# Tuning a minibinder against a putative esterase

The target is a putative esterase from Streptomycetaceae.

Target sequence: MGMVGHSGGGSTALQAMHDDPRIAAAVNMDGQLHFPGPDGRTGVHLTDVAEQGLDRPFLLLGTRADDSGPHQQQPGWDALWKHSTGWHADFTLDGSRHGSYTDAETLLPQLARQGAIAPGTLRNDIGDIRPDRAVLATRTYVAAFFDHWLRGHDTHLLDGPSARFPEMVHQP

Starting binder: MIVLDLDELIKQYKFYKRKYQNVKKMYNKVEEQLERDKDDDDVSEEVKKLKRKYLTQYQQMMDFYARLMLAYKVLIEKNQ

Backbone model:
């Protein structure tokens, strides 16, 4: 069984894999693994999965925005990376923002054309990447990950940079 | 073009409403911590600045989820 989620849902997918051995592989789309602690007096606290790591495959998909990927840039992903023994990879979707991994790619341009949201707001939500490219790249990489780790079919797409998807920047 | 039925549209609206509510809980917690600690010299200015950054981030996330809820609300109204 595999799990995929966005933002808090992505963080939850990784934590669920840590807690449940029936989850064989997970994808985190731009979900943070660090937060203010319960007391909030000592700064940044990490999720349990970030501190303990994973022994099964996971894929991190991020953006170029502050507090997003790559794993070296944010403390939760960095800790997860360093503590994990399972297969893992990290890709940054160039030109994207946090919303690029959601239905916002297809829905918010329609609202903007109707004047319901400002062009600057649209760019802040989904970046400058073409919506069709963002959807295609995300779907292709998530599918390739699960094809490999749940179905035993390795396309090698996730091994490094791909000319087919220059938008998906590999973060070794 | 994918056409979602009314039940699926309502499910998506509720999904983003739940996301909005979860972020608002986090926002409220950090806001309470900042108010509690505003005159506490044992809490460094770096920690307070980091928390203000989190509040800005959470507000942006709530606004984003509200826009997705609006998009689905428009689709639901057209489906009725």
């Amino acid at each position: 069984m595999g799990m995929v989620g966005h933002s808090g849902g992505g963080s939850t997918a990784l934590q669920a894999m840590h807690d449940d051995p029936r989850i064989a592989a997970a994808v985190n789309m731009d979900g943070q693994l660090h937060f203010p602690g319960p007391d909030g007096r000592t700064g940044v606290h990490l999720t349990d999965v970030a501190e303990q790591g994973l022994d099964r495959p996971f894929l991190l998909l991020g953006t170029r925005a502050d507090d997003s990927g790559p794993h070296q840039q944010q403390p939760g992903w960095d800790a997860l990376w360093k503590h994990s023994t399972g297969w893992h990879a990290d890709f940054t979707l160039d030109g994207s923002r946090h919303g690029s991994y959601t239905d916002a790619e297809t829905l918010l341009p329609q609202l903007a054309r109707q004047g319901a949201i400002a062009p600057g707001t649209l760019r802040n939500d989904i970046g400058d990447i073409r919506p069709d490219r963002a959807v295609l790249a995300t779907r292709t990489y998530v599918a390739a990950f699960f094809d490999h780790w749940l179905r035993g079919h390795d396309t090698h797409l996730l091994d490094g940079p791909s000319a087919r998807f220059p938008e998906m920047v590999h973060q070794p | 073009m994918i056409v979602l039925d009314l039940d699926e549209l309502i499910k998506q609206y509720k999904f983003y409403k739940r996301k909005y509510q979860n972020v608002k809980k986090m926002y409220n917690k950090v806001e309470e911590q900042l108010e509690r600690d505003k005159d506490d010299d044992d809490v460094s200015e770096e920690v307070k600045k980091l928390k203000r950054k989190y509040l800005t981030q959470y507000q942006q996330m709530m606004d984003f989820y509200a826009r997705l809820m609006l998009a689905y609300k428009v689709l639901i109204e057209k489906n009725q």

Every structure and outcome here is a computed prediction, plausible but untested by experiment.

## Mutant 1

Q: Does swapping the binder's lysine 19 to alanine, leucine 50 to glutamate and tyrosine 54 to valine enhance binding?

A: No, predicted binding drops, so the starting design remains the current lead. Ala19 loses a hydrogen bond to the backbone of target His6, and Glu50 leaves target Gly43. Small Val54 still reaches target Pro36, but not Phe35.

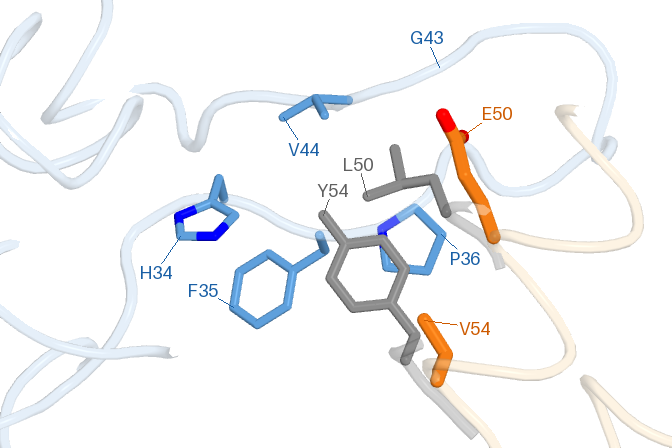
Tyrosine 54 to valine and leucine 50 to glutamate (old side chains gray, new orange), with target Phe35, Pro36 and Gly43 in blue. Here and below, any dashes link polar atoms that lie close in one sampled model; the discussion ignores those that don't recur across predictions.

## Mutant 2

Q: Are glutamine 57 to histidine and tyrosine 58 to phenylalanine worth pursuing?

A: No, the mutant is predicted to bind worse. On helix 2, position 57 slips from target Gln32 and position 58 from target Pro36. Both contacts are faint to begin with, so binder Lys53 losing its salt bridge to target Asp67 may matter more.

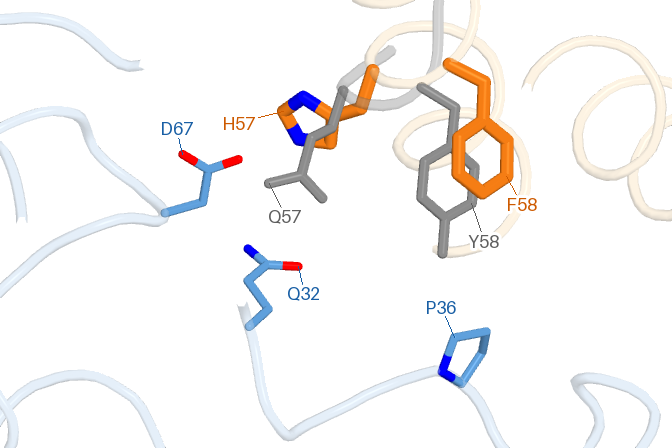
Glutamine 57 to histidine and tyrosine 58 to phenylalanine, with target Gln32, Pro36 and Asp67.

## Mutant 3

Q: With arginine 36 to lysine, aspartate 40 to lysine and tyrosine 54 to leucine, does the binder hold on as well?

A: No, its modelled hold weakens. Lys36 drops a hydrogen bond to the backbone of target Asp39, and reversing the charge at loop position 40 removes a salt bridge to target Arg41. Leu54 only grazes target Pro36, where tyrosine's ring covers Phe35 too.

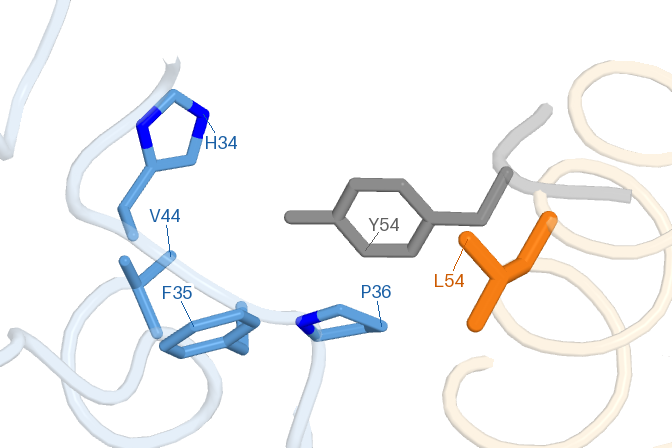
Tyrosine 54 to leucine, with target Phe35 and Pro36.

## Mutant 4

Q: What is the impact of arginine 36 to histidine and tyrosine 72 to arginine?

A: Strongly negative, the model predicts. It cannot place the binder reliably, so the new contacts are unknown. In the current lead, Arg36 hydrogen-bonds to target Asp39's backbone, while Tyr72 bonds to target Asp103 and rests against Leu107. Either swap could be responsible.

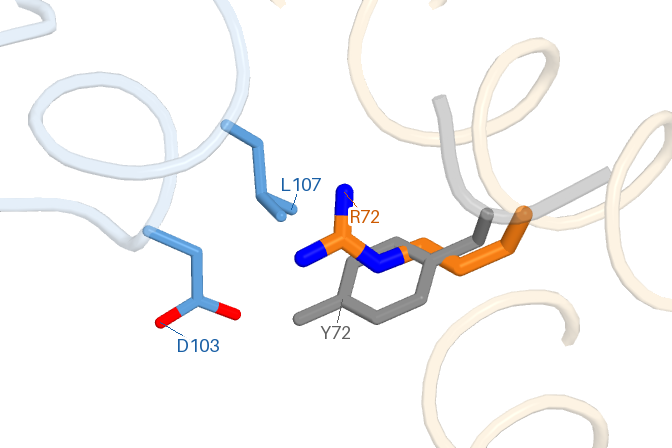
Tyrosine 72 to arginine, laid onto the earlier pose, with target Asp103 and Leu107.

## Mutant 5

Q: Leucine 50 to aspartate, lysine 51 to phenylalanine and methionine 61 to leucine: keep or toss?

A: Keep; predicted binding improves, and this becomes the current lead. Phe51 gives up lysine's hydrogen bond to target Gly40 but spreads across Pro36, Gly40 and Gly43. Glycines leave backbone exposed, which plausibly suits a flat ring, though this swap is not tested alone. Asp50 stays against target Gly43, and Leu61 makes only glancing contact.

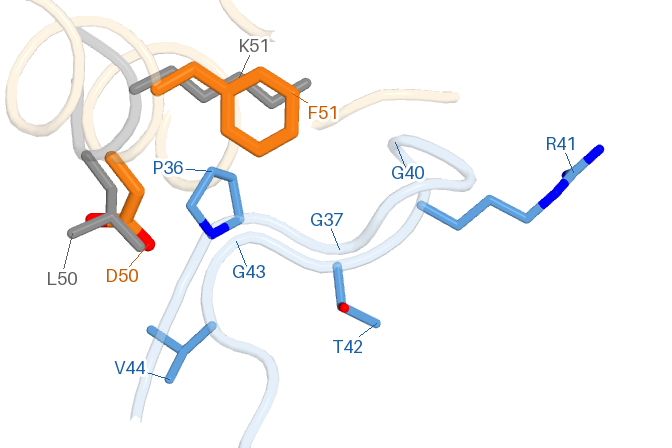
Lysine 51 to phenylalanine and leucine 50 to aspartate, with target Pro36, Gly40 and Gly43.

## Mutant 6

Q: Will valine 43 to isoleucine, tyrosine 65 to isoleucine and arginine 67 to lysine make binding worse?

A: No, predicted binding is about equal, and the current lead stays. Lys67 preserves the salt bridge to target Asp125, trading packing against Ile117 and Thr121 for Leu108 contact and a Thr121 hydrogen bond. Binder positions 43 and 65 hardly engage before or after.

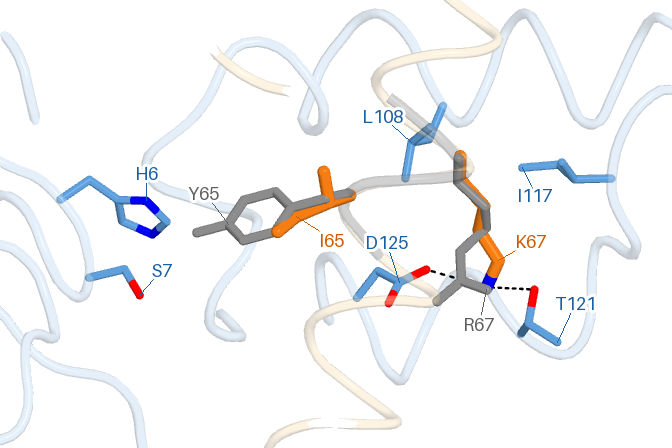
Arginine 67 to lysine and tyrosine 65 to isoleucine, with target Ser7, Thr121 and Asp125.

## Mutant 7

Q: Do leucine 68 to valine, leucine 70 to lysine and valine 74 to tryptophan enhance binding?

A: No, they reduce computed binding. Shorter Val68 withdraws from target Asp103 and Ala104, and charged Lys70 abandons target Leu111. Trp74 settles against target Gln114, apparently too little to repay the lost packing.

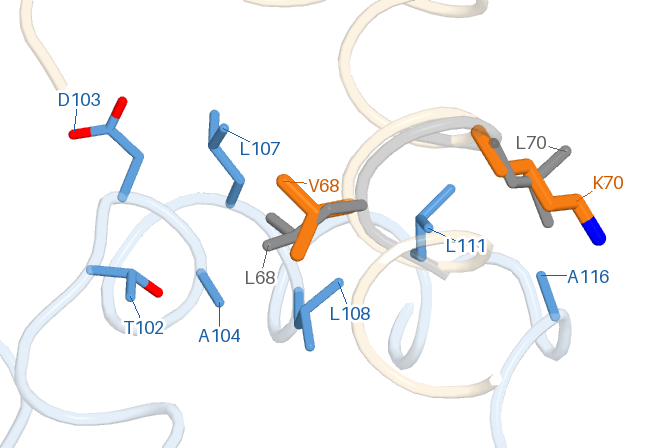
Leucine 68 to valine and leucine 70 to lysine, with target Asp103, Ala104 and Leu111.

## Mutant 8

Q: Are methionine 1 to leucine and glutamine 12 to lysine worth pursuing?

A: Not for binding, which is predicted to stay about level, so neither is kept. Leu1 brushes target Gln110, and Lys12 turns a faint contact with target Asp103 into a salt bridge. The cost of stripping water from both charges may cancel that gain.

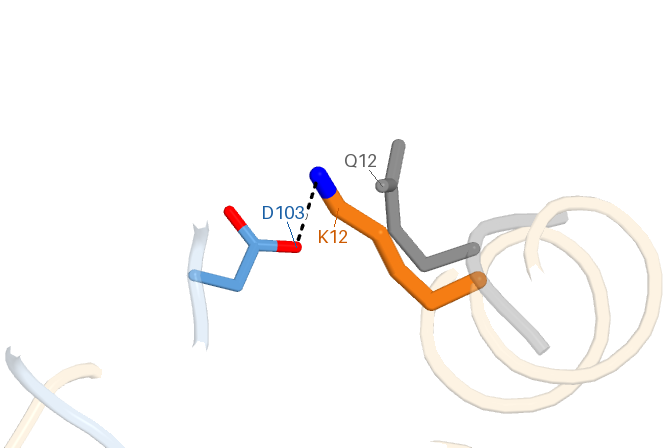
Glutamine 12 to lysine, with target Asp103.

## Mutant 9

Q: After valine 47 to leucine and phenylalanine 64 to proline, does the binder still hold on as well?

A: No, its predicted hold is far weaker, with no dependable bound arrangement. In the current lead, Val47 meets target Thr42, and Phe64 nestles among target Gly99, Thr102, Ala104, Leu108 and Asp125. Proline removes that ring and probably distorts helix 2, making it the likelier culprit.

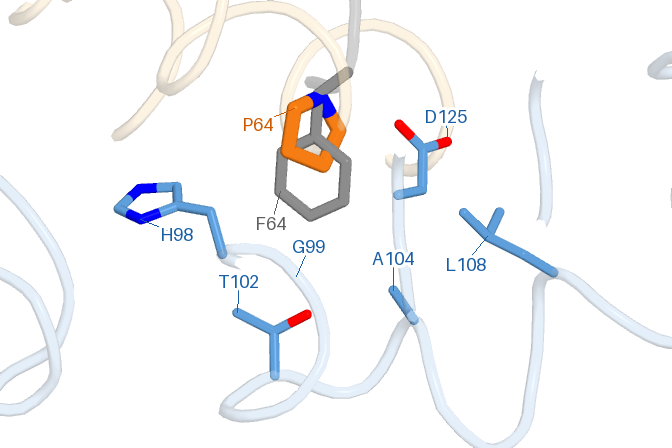
Phenylalanine 64 to proline, laid onto the earlier pose, with target Gly99, Ala104 and Asp125.

## Mutant 10

Q: How would you describe the impact of lysine 29 to tyrosine and glutamine 60 to arginine?

A: Positive, by prediction, and this becomes the current lead. Two idle positions join the interface. On helix 1, Tyr29 lies against target Pro36 and Pro38 and hydrogen-bonds to the backbone of Gly37, Pro38 and Gly40. On helix 2, Arg60 forms a salt bridge with target Asp67, while nearby binder Gln57 gains a hydrogen bond to target Gln32. Either swap, or both, could supply the benefit.

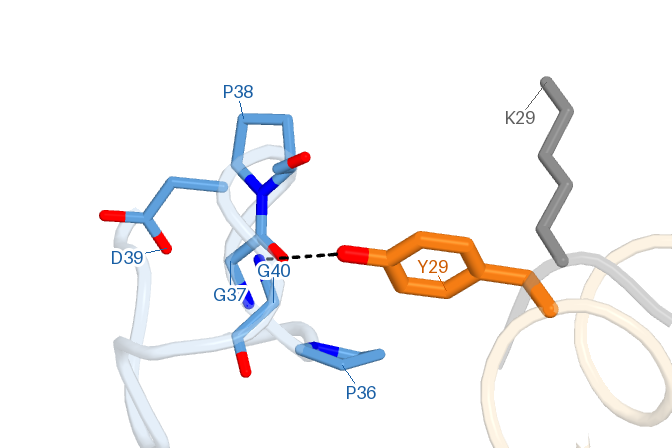
Lysine 29 to tyrosine, with target Pro36 through Gly40.

## Mutant 11

Q: Valine 43 to glutamate, aspartate 50 to glutamine and phenylalanine 64 to histidine: keep or toss?

A: Toss; modelled binding worsens. Glu43 converts packing against target Arg41 into a salt bridge, and Gln50 adds target Val44. However, smaller, more polar His64 hydrogen-bonds to target Asp125 while losing Gly99 and Ala104, which may outweigh those gains.

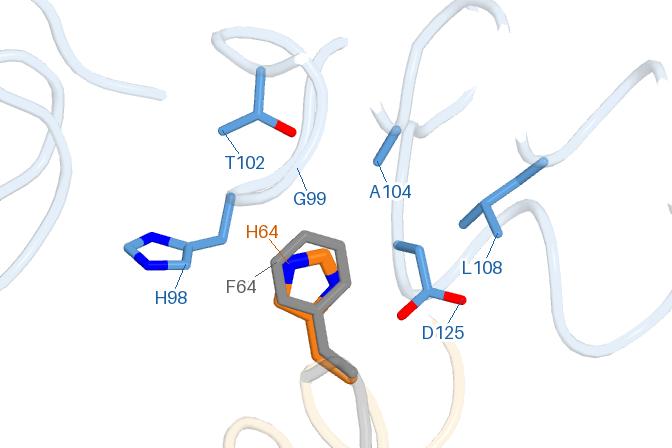
Phenylalanine 64 to histidine, with target Gly99, Ala104 and Asp125.

## Mutant 12

Q: Are glutamine 57 to histidine and leucine 68 to methionine going to weaken binding?

A: No, expected binding is about equal, and the current lead stands. His57 shifts a hydrogen bond from target Gln32 to Asp67. Flexible Met68 keeps target Ala104 and adds Asp103 and Leu108, but the extra contact brings no net benefit.

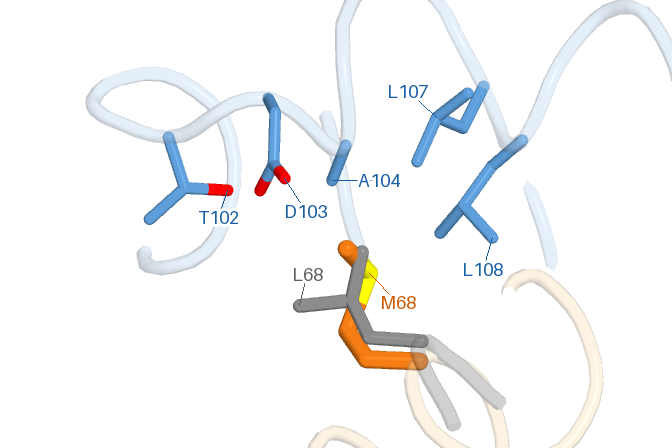
Leucine 68 to methionine, with target Asp103, Ala104 and Leu108.

## Mutant 13

Q: Do lysine 19 to glutamate and tyrosine 58 to phenylalanine enhance binding?

A: No, predicted binding is essentially unaltered, and neither carries forward. Glu19 loses the hydrogen bond to target His6, while Phe58 meets target Pro36 as tyrosine does. Both that bond and the tyrosine's hydroxyl appear dispensable.

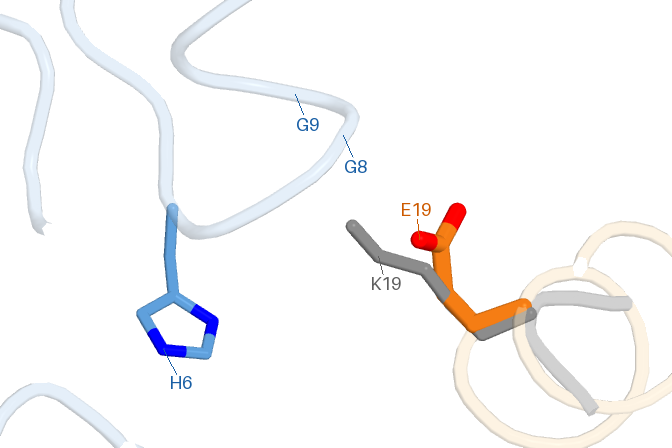
Lysine 19 to glutamate, with target His6, Gly8 and Gly9.

## Mutant 14

Q: Are tyrosine 54 to serine, tyrosine 65 to asparagine and alanine 71 to isoleucine worth pursuing?

A: No, the mutant is expected to bind worse. Tyr54 covers target His34, Phe35 and Pro36 and hydrogen-bonds to that loop's backbone, whereas little Ser54 scarcely reaches Pro36. Asn65 loses a faint touch on target Ser7, and bulkier Ile71 retains target Leu111 but loses Leu107.

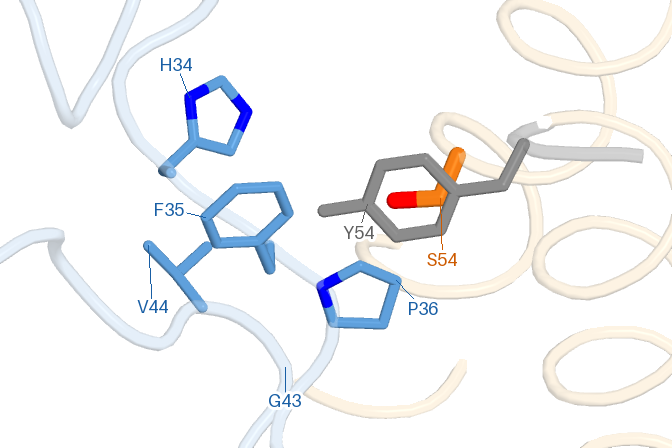
Tyrosine 54 to serine, with target His34, Phe35 and Pro36.

## Mutant 15

Q: With glutamine 33 to histidine, aspartate 50 to phenylalanine and glutamine 57 to histidine, does the binder hold on as well?

A: No, it holds less well in the model. His33 stays on target Gly40, and His57 bonds to target Asp67 instead of Gln32. Phe50 extends from target Gly43 onto Phe35, Pro36 and Val44, but binder Tyr29, Phe51 and Tyr54 each lose some contact with that loop, suggesting crowding.

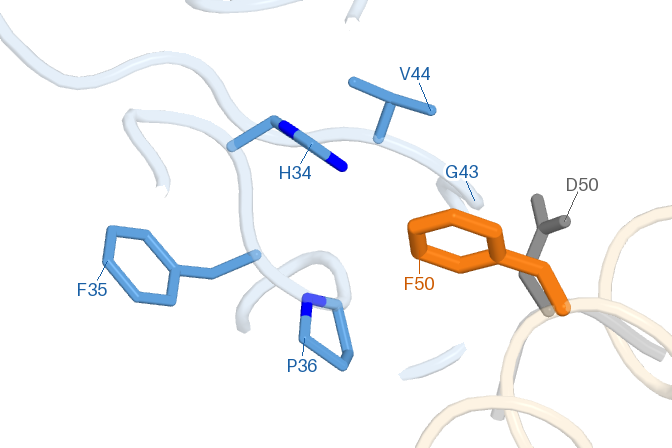
Aspartate 50 to phenylalanine, with target Phe35, Pro36, Gly43 and Val44.

## Mutant 16

Q: What is the impact of aspartate 50 to glutamate, tyrosine 58 to phenylalanine and lysine 78 to glycine?

A: Negligible, the model suggests, so the current lead remains. Glu50 keeps its charge and target Gly43 while adding Val44, Phe58 stays on target Pro36, and Gly78 sheds only a marginal contact with target Gln114.

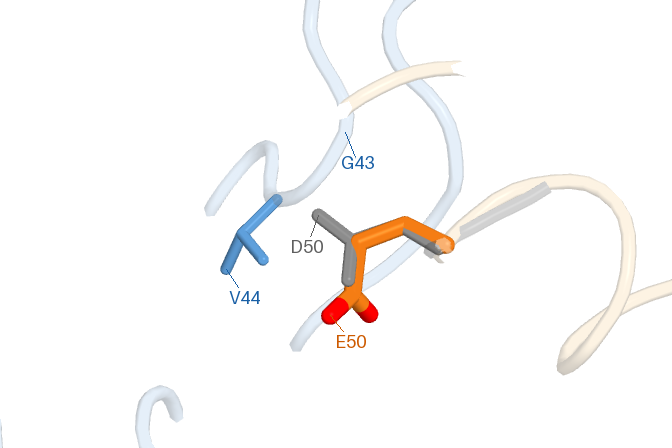
Aspartate 50 to glutamate, with target Gly43 and Val44.

## Mutant 17

Q: Glutamine 33 to histidine, arginine 67 to lysine and leucine 68 to arginine: keep or toss?

A: Toss; predicted binding falls sharply, leaving no trustworthy complex to inspect. His33 and Lys67 both appear in earlier mutants without such a collapse. Suspicion therefore falls on Arg68, which puts a long, charged side chain where leucine sits against target Ala104.

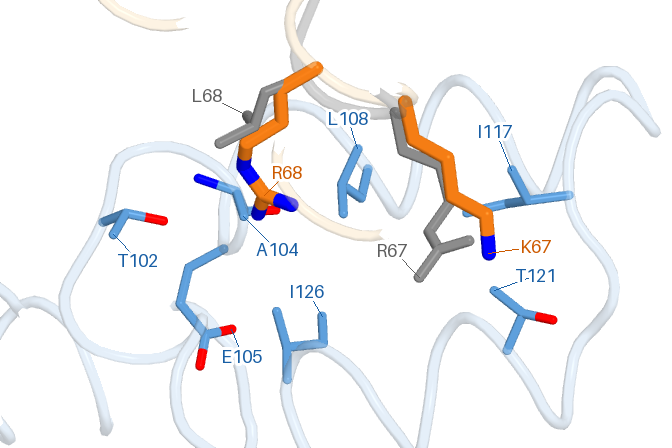
Arginine 67 to lysine and leucine 68 to arginine, laid onto the earlier pose, with target Ala104, Leu108 and Thr121.

## Mutant 18

Q: Will lysine 19 to glutamate and leucine 68 to phenylalanine make binding worse?

A: Yes, computed binding is worse. Glu19 again loses target His6, but mutant 13 tolerates that, pointing toward Phe68. Its ring adds target Thr102 and Asp103 yet seems to displace its neighbors: binder Phe64 loses target Ala104, and binder Tyr16 and Tyr72 give up contacts with target Asp103.

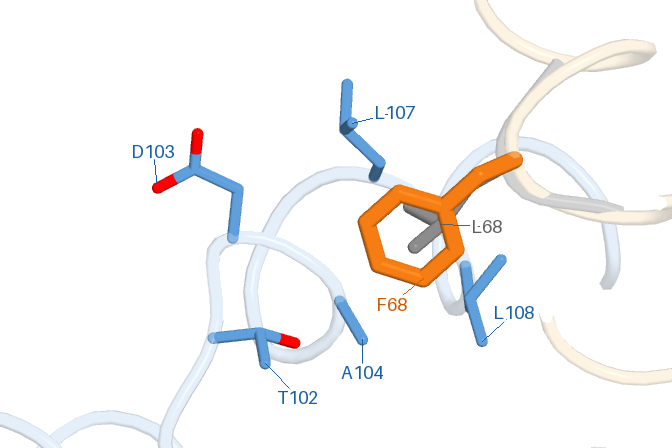
Leucine 68 to phenylalanine, with target Thr102, Asp103 and Ala104.

## What this target wants

The best predicted design is mutant 10. It combines lysine 29 to tyrosine and glutamine 60 to arginine with the earlier leucine 50 to aspartate, lysine 51 to phenylalanine and methionine 61 to leucine.

Final binder: MIVLDLDELIKQYKFYKRKYQNVKKMYNYVEEQLERDKDDDDVSEEVKKDFRKYLTQYQRLMDFYARLMLAYKVLIEKNQ

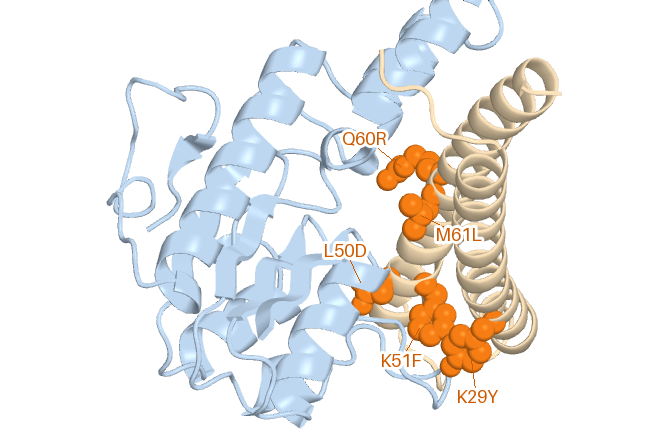
The final complex, target pale blue and binder pale orange, with side chains changed from the start as orange spheres.

Against the target's proline- and glycine-rich loop, His34 to Gly43, the predictions favor aromatic rings at binder positions 29, 51 and 54, with the tyrosines also hydrogen-bonding to its backbone. Every mutant that shrinks Tyr54 fares worse, although always alongside other swaps.

Along the target's Gly99 to Leu111 stretch, they favor well-fitted hydrophobic side chains from helix 2: Phe64, leucine or methionine at 68, Leu70, a small Ala71, and Tyr72, which also bonds to target Asp103. Complementary charges complete the interface, pairing binder Asp40 with target Arg41, binder Arg60 with target Asp67, and arginine or lysine at binder 67 with target Asp125.

Because the swaps come in groups, the cautions are inferences. In the binder, the predictions discourage proline or histidine at 64, positive charge at 40, 68, 70 or 72, valine or phenylalanine at 68, and another ring at 50. New contacts look most useful when they leave the existing aromatic packing intact.